Researcher: The target is the Cds6 C-terminal domain-containing protein from Comamonas aquatica.

Target sequence: MVEKADKTEKAKDAPSAHQQAVDAVEKAVLAWAKAWEQQNINAYYAAYSPRFDPQGGTLAAWKQERKDRIVGRDAITVAVRNLKVTLDGDKAAASFQQYYASGSYKATTRKTLRMQREGSQWRIVREETGR

Starting minibinder: GLSEKELIKLAKEVVEAAAKNRDDKAAIRALSRLLELVKLEQKAYRAFAYYLQKNKSKLSKKVYREVVKGVPDELFNVTEEEVRRMQ

The predicted pose of the binder on its target:
């Protein structure tokens, strides 16, 4: 009698595949914001795909600049508000109002993170600010 | 007090002067004092971030890293075109 062979796990019968993808994208966006707020540069980089388009310059230069700006500064707040996820197969767009606070500076901006499914994770391939 | 346009011009001048200054402590003091002026005027603050980044390669690493901590990360989203329109 084969007892463990019956555990054909039913990822497709639990939350729908669409809902699972939405939940995963939301979790990835929140982890990205938390890594930034915590000034955890390794967790911050982990949110980005190796295929991330820094929209100018090299990935190495982008990483160095982000480290210079993120690490070793006064406490900041990064919050994700009104998050909307649009899926297209293995691609997603996560659009939200980003609240950022540092000292007395406070700003809300619109951000879209364009994301790609890479194995079991969703990672950022392009970051767009505004509209 | 200085107008917003005057503060934007001052931000450019002080950052460029700091990029030529071999005394890191003096450069940090000058840029930090400028920060206290510009942070109350949103366009001037954004222009300061733009000029700081534009002159990054000319500033010593010590000066840049110390001063950038006083600039909210989100201010570095400004483009050259936006700054030209401020002036």
């Amino acid at each position: 009698m084969v007892e463990k062979a019956d555990k054909t796990e039913k990822a497709k019968d639990a939350p729908s595949a669409h809902q699972q993808a939405v939940d995963a994208v939301e979790k990835a966006v929140l982890a990205w914001a938390k890594a930034w707020e915590q000034q955890n540069i390794n967790a911050y980089y982990a949110a980005y795909s190796p295929r991330f388009d820094p929209q100018g310059g090299t990935l190495a230069a982008w990483k160095q600049e982000r480290k210079d700006r993120i690490v070793g500064r006064d406490a900041i707040t990064v919050a994700v508000r009104n998050l909307k996820v649009t899926l297209d197969g293995d691609k997603a767009a996560a659009s939200f109002q980003q609240y950022y606070a540092s000292g007395s500076y406070k700003a809300t901006t619109r951000k879209t993170l364009r994301m790609q499914r890479e194995g079991s994770q969703w990672r950022i391939v392009r970051e767009e600010t505004g509209r | 007090g200085l107008s917003e346009k005057e503060l934007i011009k001052l931000a450019k001048e002080v950052v460029e002067a700091a990029a030529k200054n071999r005394d890191d402590k003096a450069a940090i003091r000058a840029l930090s004092r400028l920060l206290e002026l510009v942070k109350l005027e949103q366009k001037a603050y954004r222009a300061f971030a733009y000029y700081l980044q534009k002159n990054k390669s000319k500033l010593s690493k010590k000066v840049y890293r110390e001063v950038v901590k006083g600039v909210p990360d989100e201010l570095f989203n400004v483009t050259e075109e936006e700054v030209r329109r401020m002036q």

Modeller: All structures and binding effects here are computed, not measured.

Researcher: Will the target be bound less tightly after Val68Arg+Glu74Asp?

Modeller: Yes, much less tightly, by prediction. Binder Val68 rests against target Arg69, while binder Glu74 touches target Trp36 and Tyr100, hydrogen-bonds to Gln98 and forms a salt bridge with Lys111. The variant has no reliable placement. Arginine may repel Arg69, and the shorter aspartate may miss its partners, but their effects aren't separated.

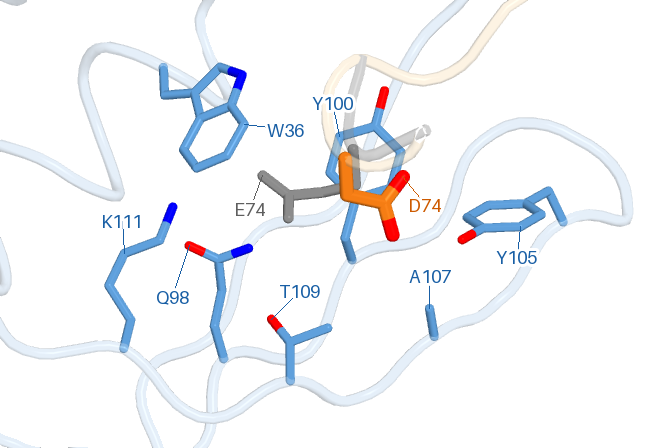
Glu74Asp overlaid on the earlier pose, old side chain gray and new orange, with target residues including Trp36, Gln98, Tyr100 and Lys111 in blue. In every panel, a dashed line is a polar contact in that particular model; the text counts only contacts that most of the models share.

Researcher: Which binds more tightly, Val68Tyr+Phe76His or the working design?

Modeller: The working design, by a wide predicted margin. Binder Val68 and Phe76 both lie against target Arg69, and the variant's position is uncertain. Tyrosine could crowd that spot, while histidine offers less hydrophobic surface.

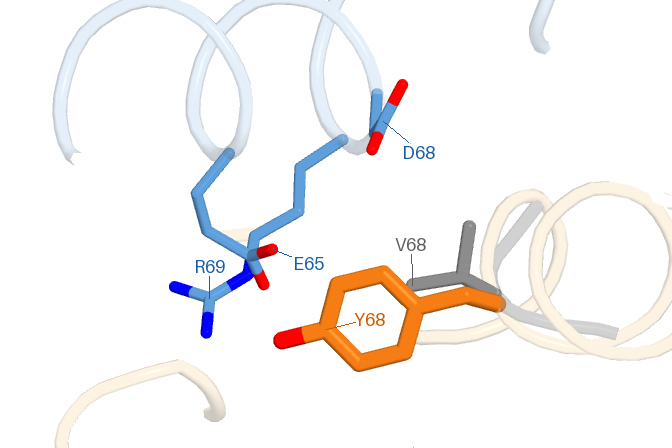
Val68Tyr overlaid on the earlier pose, with target Glu65, Asp68 and Arg69.

Researcher: Does Glu74Tyr improve, impair or maintain binding?

Modeller: It likely impairs it severely. No dependable complex emerges, but a bulky, neutral ring presumably cannot replace the carboxylate that pairs with target Lys111 and Gln98.

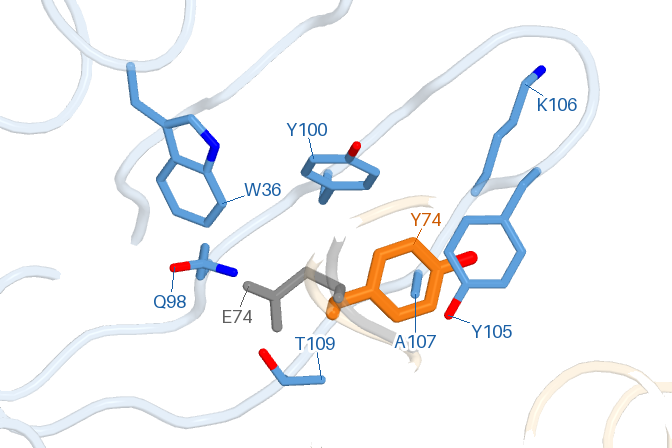
Glu74Tyr overlaid on the earlier pose, with target Trp36, Gln98 and Tyr100.

Researcher: Will Arg65Pro+Val68Ala loosen binding?

Modeller: Yes, a large loss is predicted. Binder Arg65 pairs with target Asp68, and binder Val68 covers target Arg69; the variant's contacts are unresolved. Proline removes the charge and may distort helix 4, while alanine reduces packing. Either could be responsible.

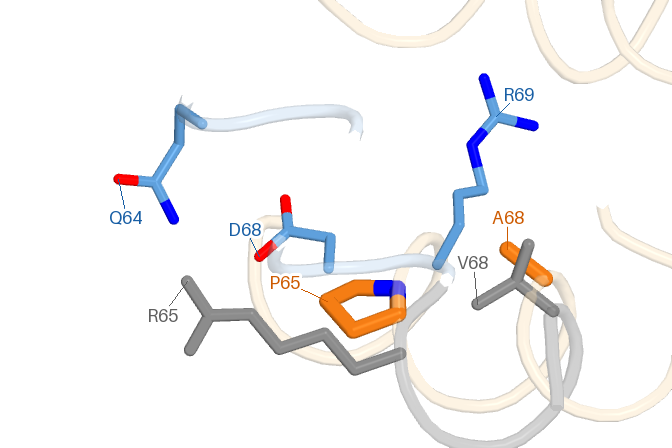
Arg65Pro+Val68Ala, with target Gln64, Asp68 and Arg69.

Researcher: Compare Val71Phe with the working design: which binds more tightly?

Modeller: The working design is expected to. Binder Val71 sits in a loop and makes a backbone hydrogen bond to target Arg73. The variant cannot be placed reliably; perhaps the large ring disturbs the loop's shape.

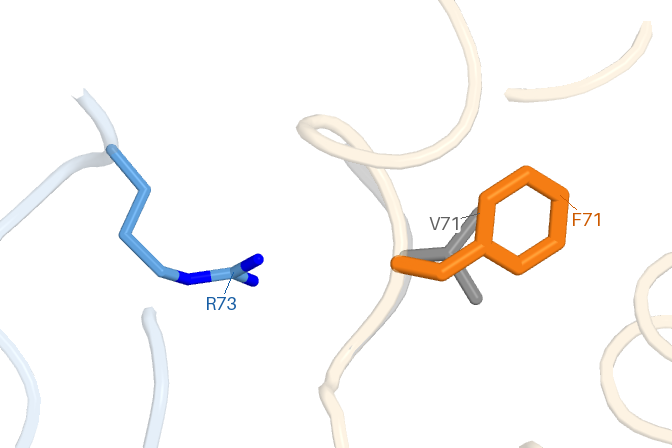
Val71Phe, with target Arg73.

Researcher: What is your estimate for Tyr45Trp?

Modeller: It likely improves binding. Tyr45, on binder helix 3, has no consistent target contact, whereas tryptophan lies against target Tyr105. Its larger ring system probably spans the gap. This becomes the working design.

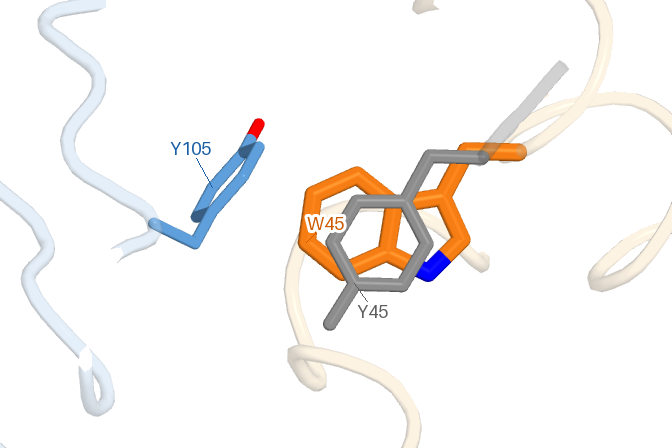
Tyr45Trp, with target Tyr105.

Researcher: Will the target be held less tightly after Lys56Arg+Val78Ala?

Modeller: No, far more tightly in the prediction, and both mutations carry forward. On binder helix 3, Arg56 forms salt bridges with target Glu65 and Asp68, just as lysine does. Binder loop position 78 makes no lasting contact either way. Arginine's broad charged group may span the two acids better, but the contacts don't explain the gain, and this step alone credits neither mutation.

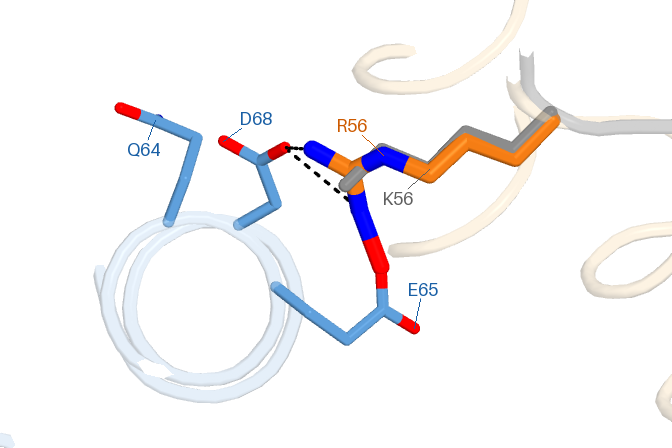
Lys56Arg, with target Gln64, Glu65 and Asp68.

Researcher: Which binds more tightly, Pro72Val or the working design?

Modeller: Predictions strongly favor the working design. Binder Pro72 nestles against target Ser102 and Tyr105, and valine yields no trustworthy arrangement. Proline's rigidity may hold the loop in shape just before helix 5.

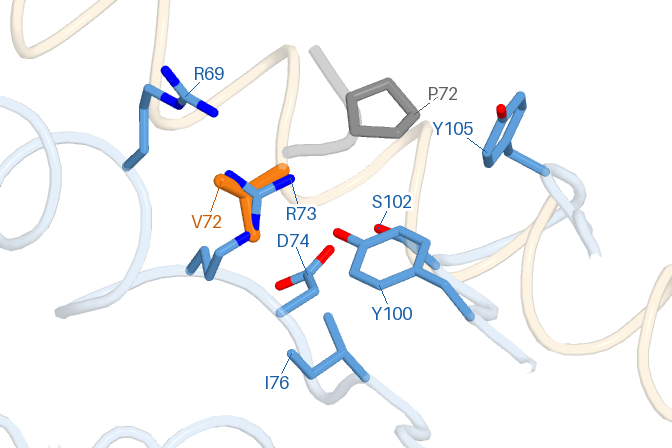
Pro72Val overlaid on the earlier pose, with target Tyr100, Ser102 and Tyr105.

Researcher: Does Arg56Lys improve, impair or maintain binding?

Modeller: It likely impairs it greatly. Binder Lys56 keeps the salt bridge to target Glu65 but loses the one to Asp68, although lysine reaches both in the starting design. Since binder Ala78 remains, this reversal points to arginine as important to the earlier gain. Arg56 stays.

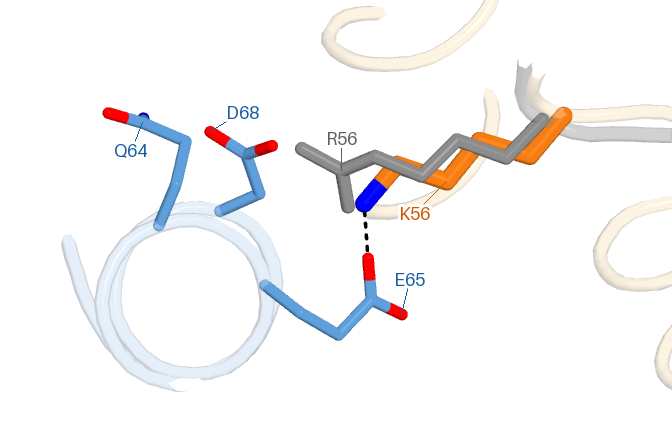
Arg56Lys, with target Gln64, Glu65 and Asp68.

Researcher: Will Phe76Asn weaken binding?

Modeller: Yes, sharply, as modelled. Phe76 on binder helix 5 leans on target Arg69, and with asparagine the binding mode is uncertain. An aromatic face suits arginine's flat, positive group, and a small amide is probably a poor substitute.

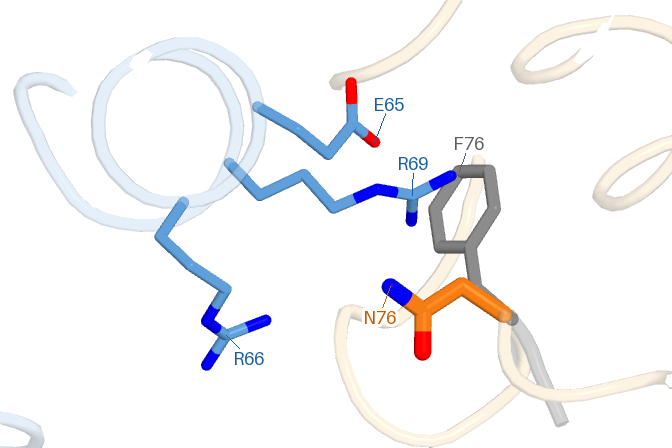
Phe76Asn, with target Glu65, Arg66 and Arg69.

Researcher: Between Asp73Pro+Phe76Glu and the working design, which holds on better?

Modeller: The working design, by a large computed margin. Binder Asp73 forms salt bridges with target Arg66 and Arg69, a hydrogen bond to Trp36, and backbone hydrogen bonds with Arg69 and Tyr100. The variant has no credible placement. Proline would likely dismantle that network, but the loss of binder Phe76 could also be to blame.

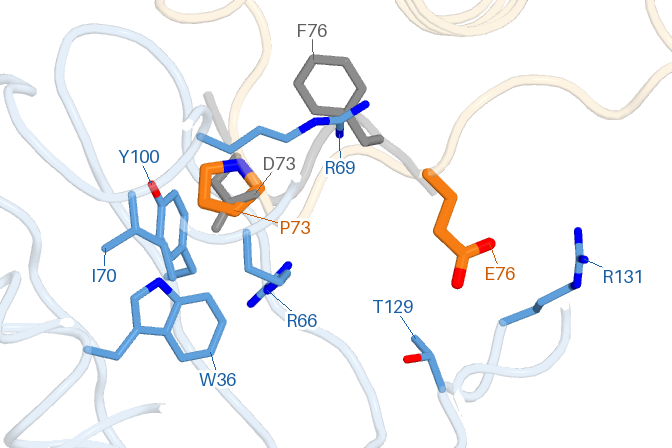
Asp73Pro+Phe76Glu, with target Trp36, Arg66, Arg69 and Tyr100.

Researcher: How would Gln42His affect binding?

Modeller: It likely maintains it. Either residue at this spot on binder helix 3 only grazes target Tyr105, so little seems at stake. The working design keeps glutamine.

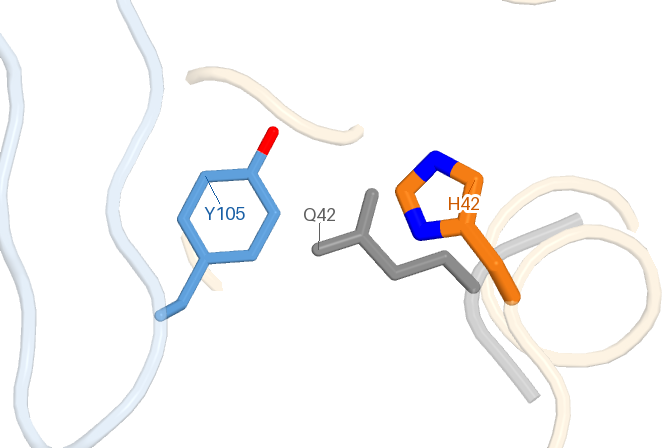
Gln42His, with target Tyr105.

Researcher: Will the target be bound less tightly after Leu75Ala?

Modeller: No, tighter binding is predicted, and the mutation is kept. Alanine on binder helix 5 still touches target Tyr105. Binder Gln42 now settles against that tyrosine and hydrogen-bonds to the backbone of target Lys106, while binder Arg46 gains a hydrogen bond to Tyr105. Trimming leucine may let helix 3 come closer.

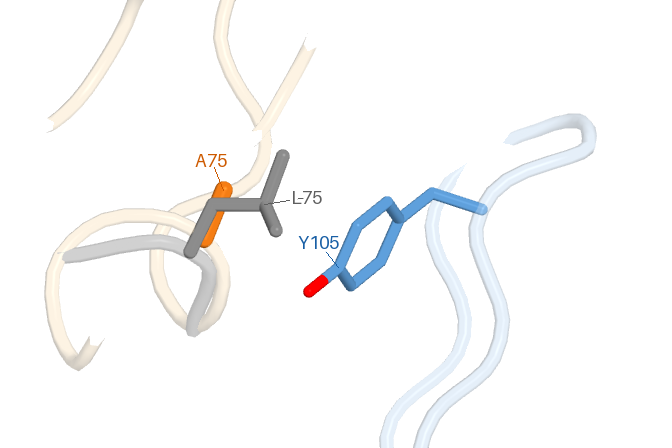
Leu75Ala, with target Tyr105.

Researcher: Which binds more tightly, Glu74Lys or the working design?

Modeller: The working design is predicted to, by far. The variant's contacts are undetermined, but the mutation puts a positive charge where binder Glu74 pairs with target Lys111, plausibly turning attraction into repulsion.

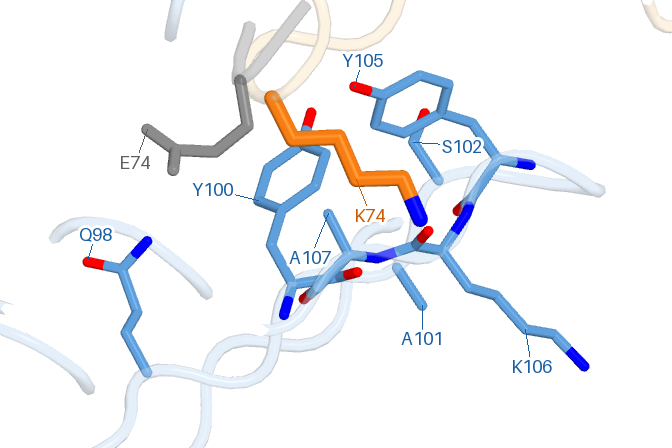
Glu74Lys overlaid on the earlier pose, with target Gln98, Tyr100 and Tyr105.

Researcher: Estimate the effect of Lys69Glu.

Modeller: It likely impairs binding severely. Both residues, on binder helix 4, merely brush target Gly72 and Arg73. Binder Val68 gains a backbone hydrogen bond to target Arg73, and binder Arg46 loses its bond to target Tyr105. That exchange hardly explains so large a drop; the charge reversal may act at longer range.

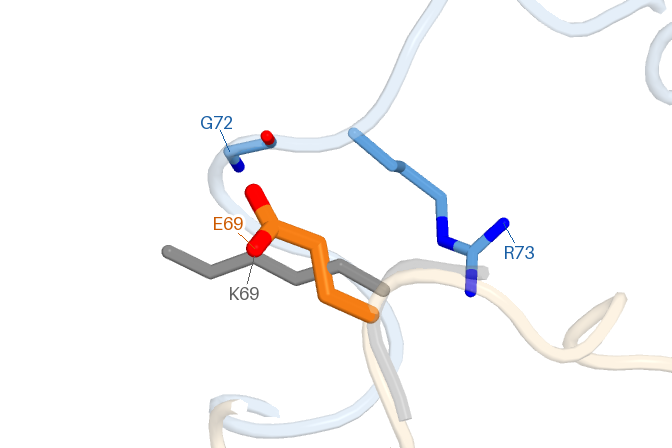
Lys69Glu, with target Gly72 and Arg73.

Researcher: Will Tyr64Met+Val71Ile loosen binding?

Modeller: Yes, a steep decline is expected. Tyr64 on binder helix 4 touches and hydrogen-bonds to target Glu65; methionine, lacking the hydroxyl and ring, makes no stable contact. Binder Ile71 preserves the backbone bond to target Arg73. Elsewhere, binder Gln53 and Glu74 gain hydrogen bonds, but binder Asp73 loses its salt bridge and backbone bond to target Arg69, and binder Arg46 its bond to target Tyr105. The interface seems to shift, and neither mutation is isolated.

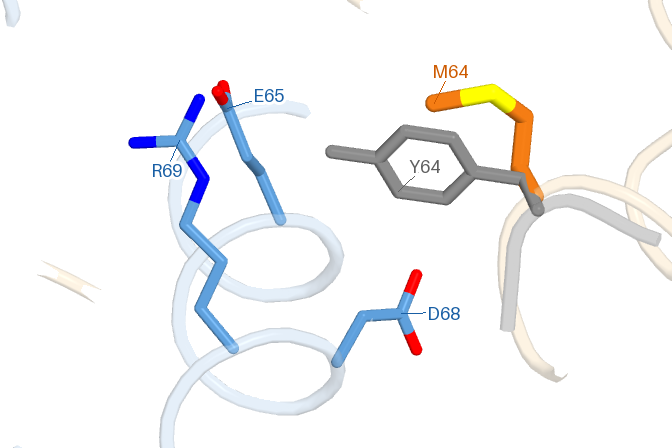
Tyr64Met, with target Glu65, Asp68 and Arg69.

Researcher: Compare Gln42His with the working design, now carrying Ala75: which binds more tightly?

Modeller: Neither; they look equivalent in the prediction. Histidine stays against target Tyr105 but drops the hydrogen bond to the target's Lys106 backbone, suggesting that bond adds little. Glutamine remains.

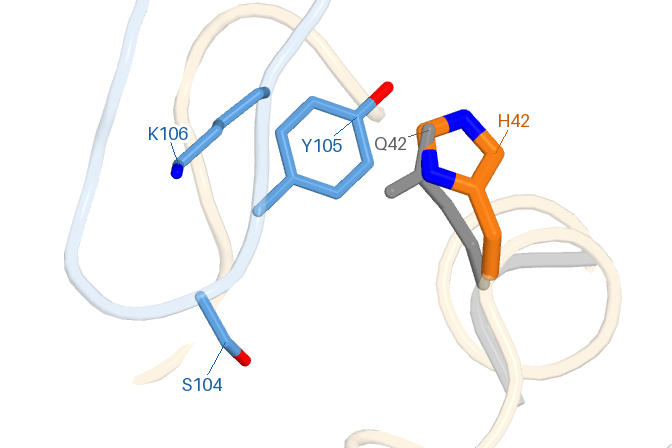
Gln42His, with target Ser104, Tyr105 and Lys106.

Researcher: Does Trp45Lys+Phe76Leu improve, impair or maintain binding?

Modeller: It likely impairs it heavily. The binder gives up the rings that meet target Tyr105 and Arg69, and no convincing complex results. Flat aromatic surfaces may matter at both sites, though this step cannot apportion the loss.

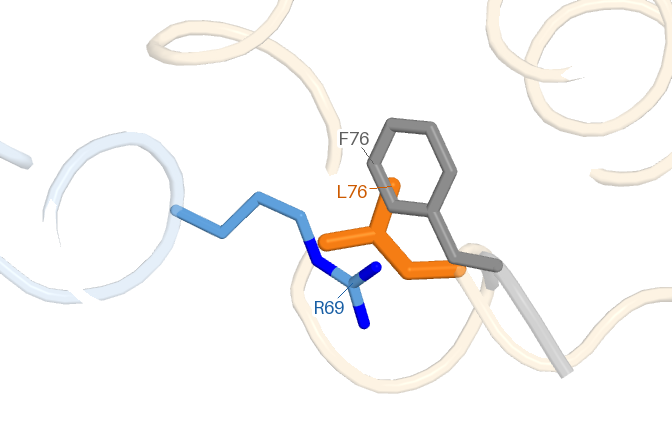
Phe76Leu overlaid on the earlier pose, with target Arg69.

Researcher: Will the target be bound less tightly after Gln42His+Asp73Glu?

Modeller: Yes, much less tightly, as computed. Binder Glu73 keeps its links to target Trp36, Arg66 and Tyr100 but loses the salt bridge and backbone bond to Arg69, which gains a hydrogen bond from binder Gln53. Binder His42 again lacks the bond to target Lys106. Because Gln42His alone is about neutral, Asp73Glu is the probable cause: the charge is the same, but the longer side chain seems to fit poorly.

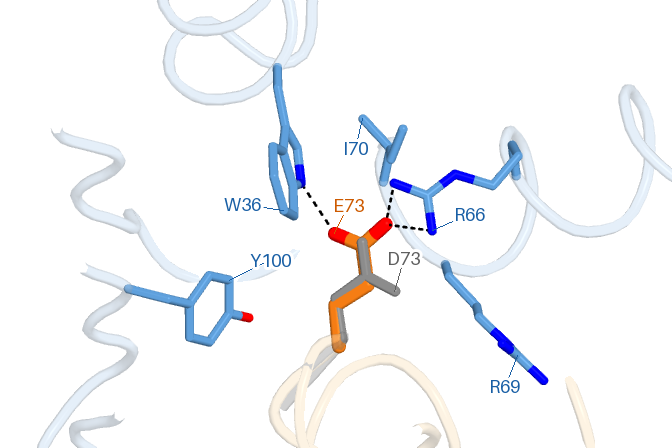
Asp73Glu, with target Trp36, Arg66, Arg69 and Tyr100.

Researcher: Which design is best overall?

Modeller: The one carrying Tyr45Trp+Lys56Arg+Leu75Ala+Val78Ala. Its interface is confidently modelled, and its predicted binding is far better than the starting design's.

Its sequence: GLSEKELIKLAKEVVEAAAKNRDDKAAIRALSRLLELVKLEQKAWRAFAYYLQKNRSKLSKKVYREVVKGVPDEAFNATEEEVRRMQ

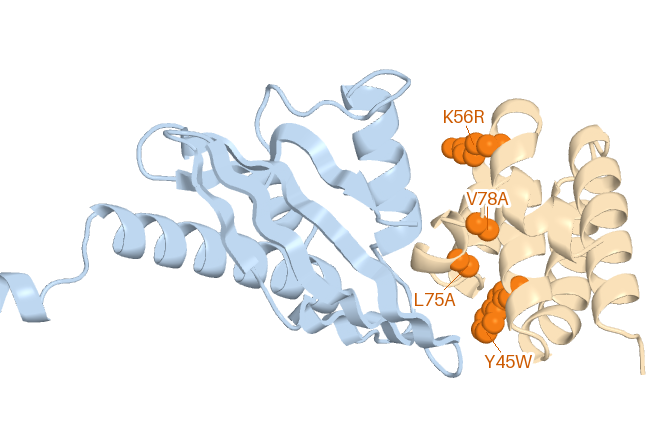
The final complex, target pale blue and binder pale orange, with side chains that differ from the start as orange spheres.

Researcher: What does this target want from a binder?

Modeller: The predictions favor an acidic pair on binder helix 5: a short Asp73 for target Trp36, Arg66 and Arg69, and Glu74 for target Gln98 and Lys111. Around it, they favor binder Val71 and a rigid Pro72 in the loop, and an aromatic Phe76 against target Arg69.

The target's acidic Glu65 and Asp68 suit arginine over lysine at binder position 56. Binder Tyr64, Arg65 and Val68 meet that same target helix, though they are changed only in paired mutations. Target Tyr105 suits a large ring at binder position 45 and a small side chain at 75, while 42 accepts glutamine or histidine.

The predictions argue against reversing the charge at binder positions 69 or 74, putting a bulky ring at 71 or 74, lengthening Asp73, or giving up Pro72 or Phe76.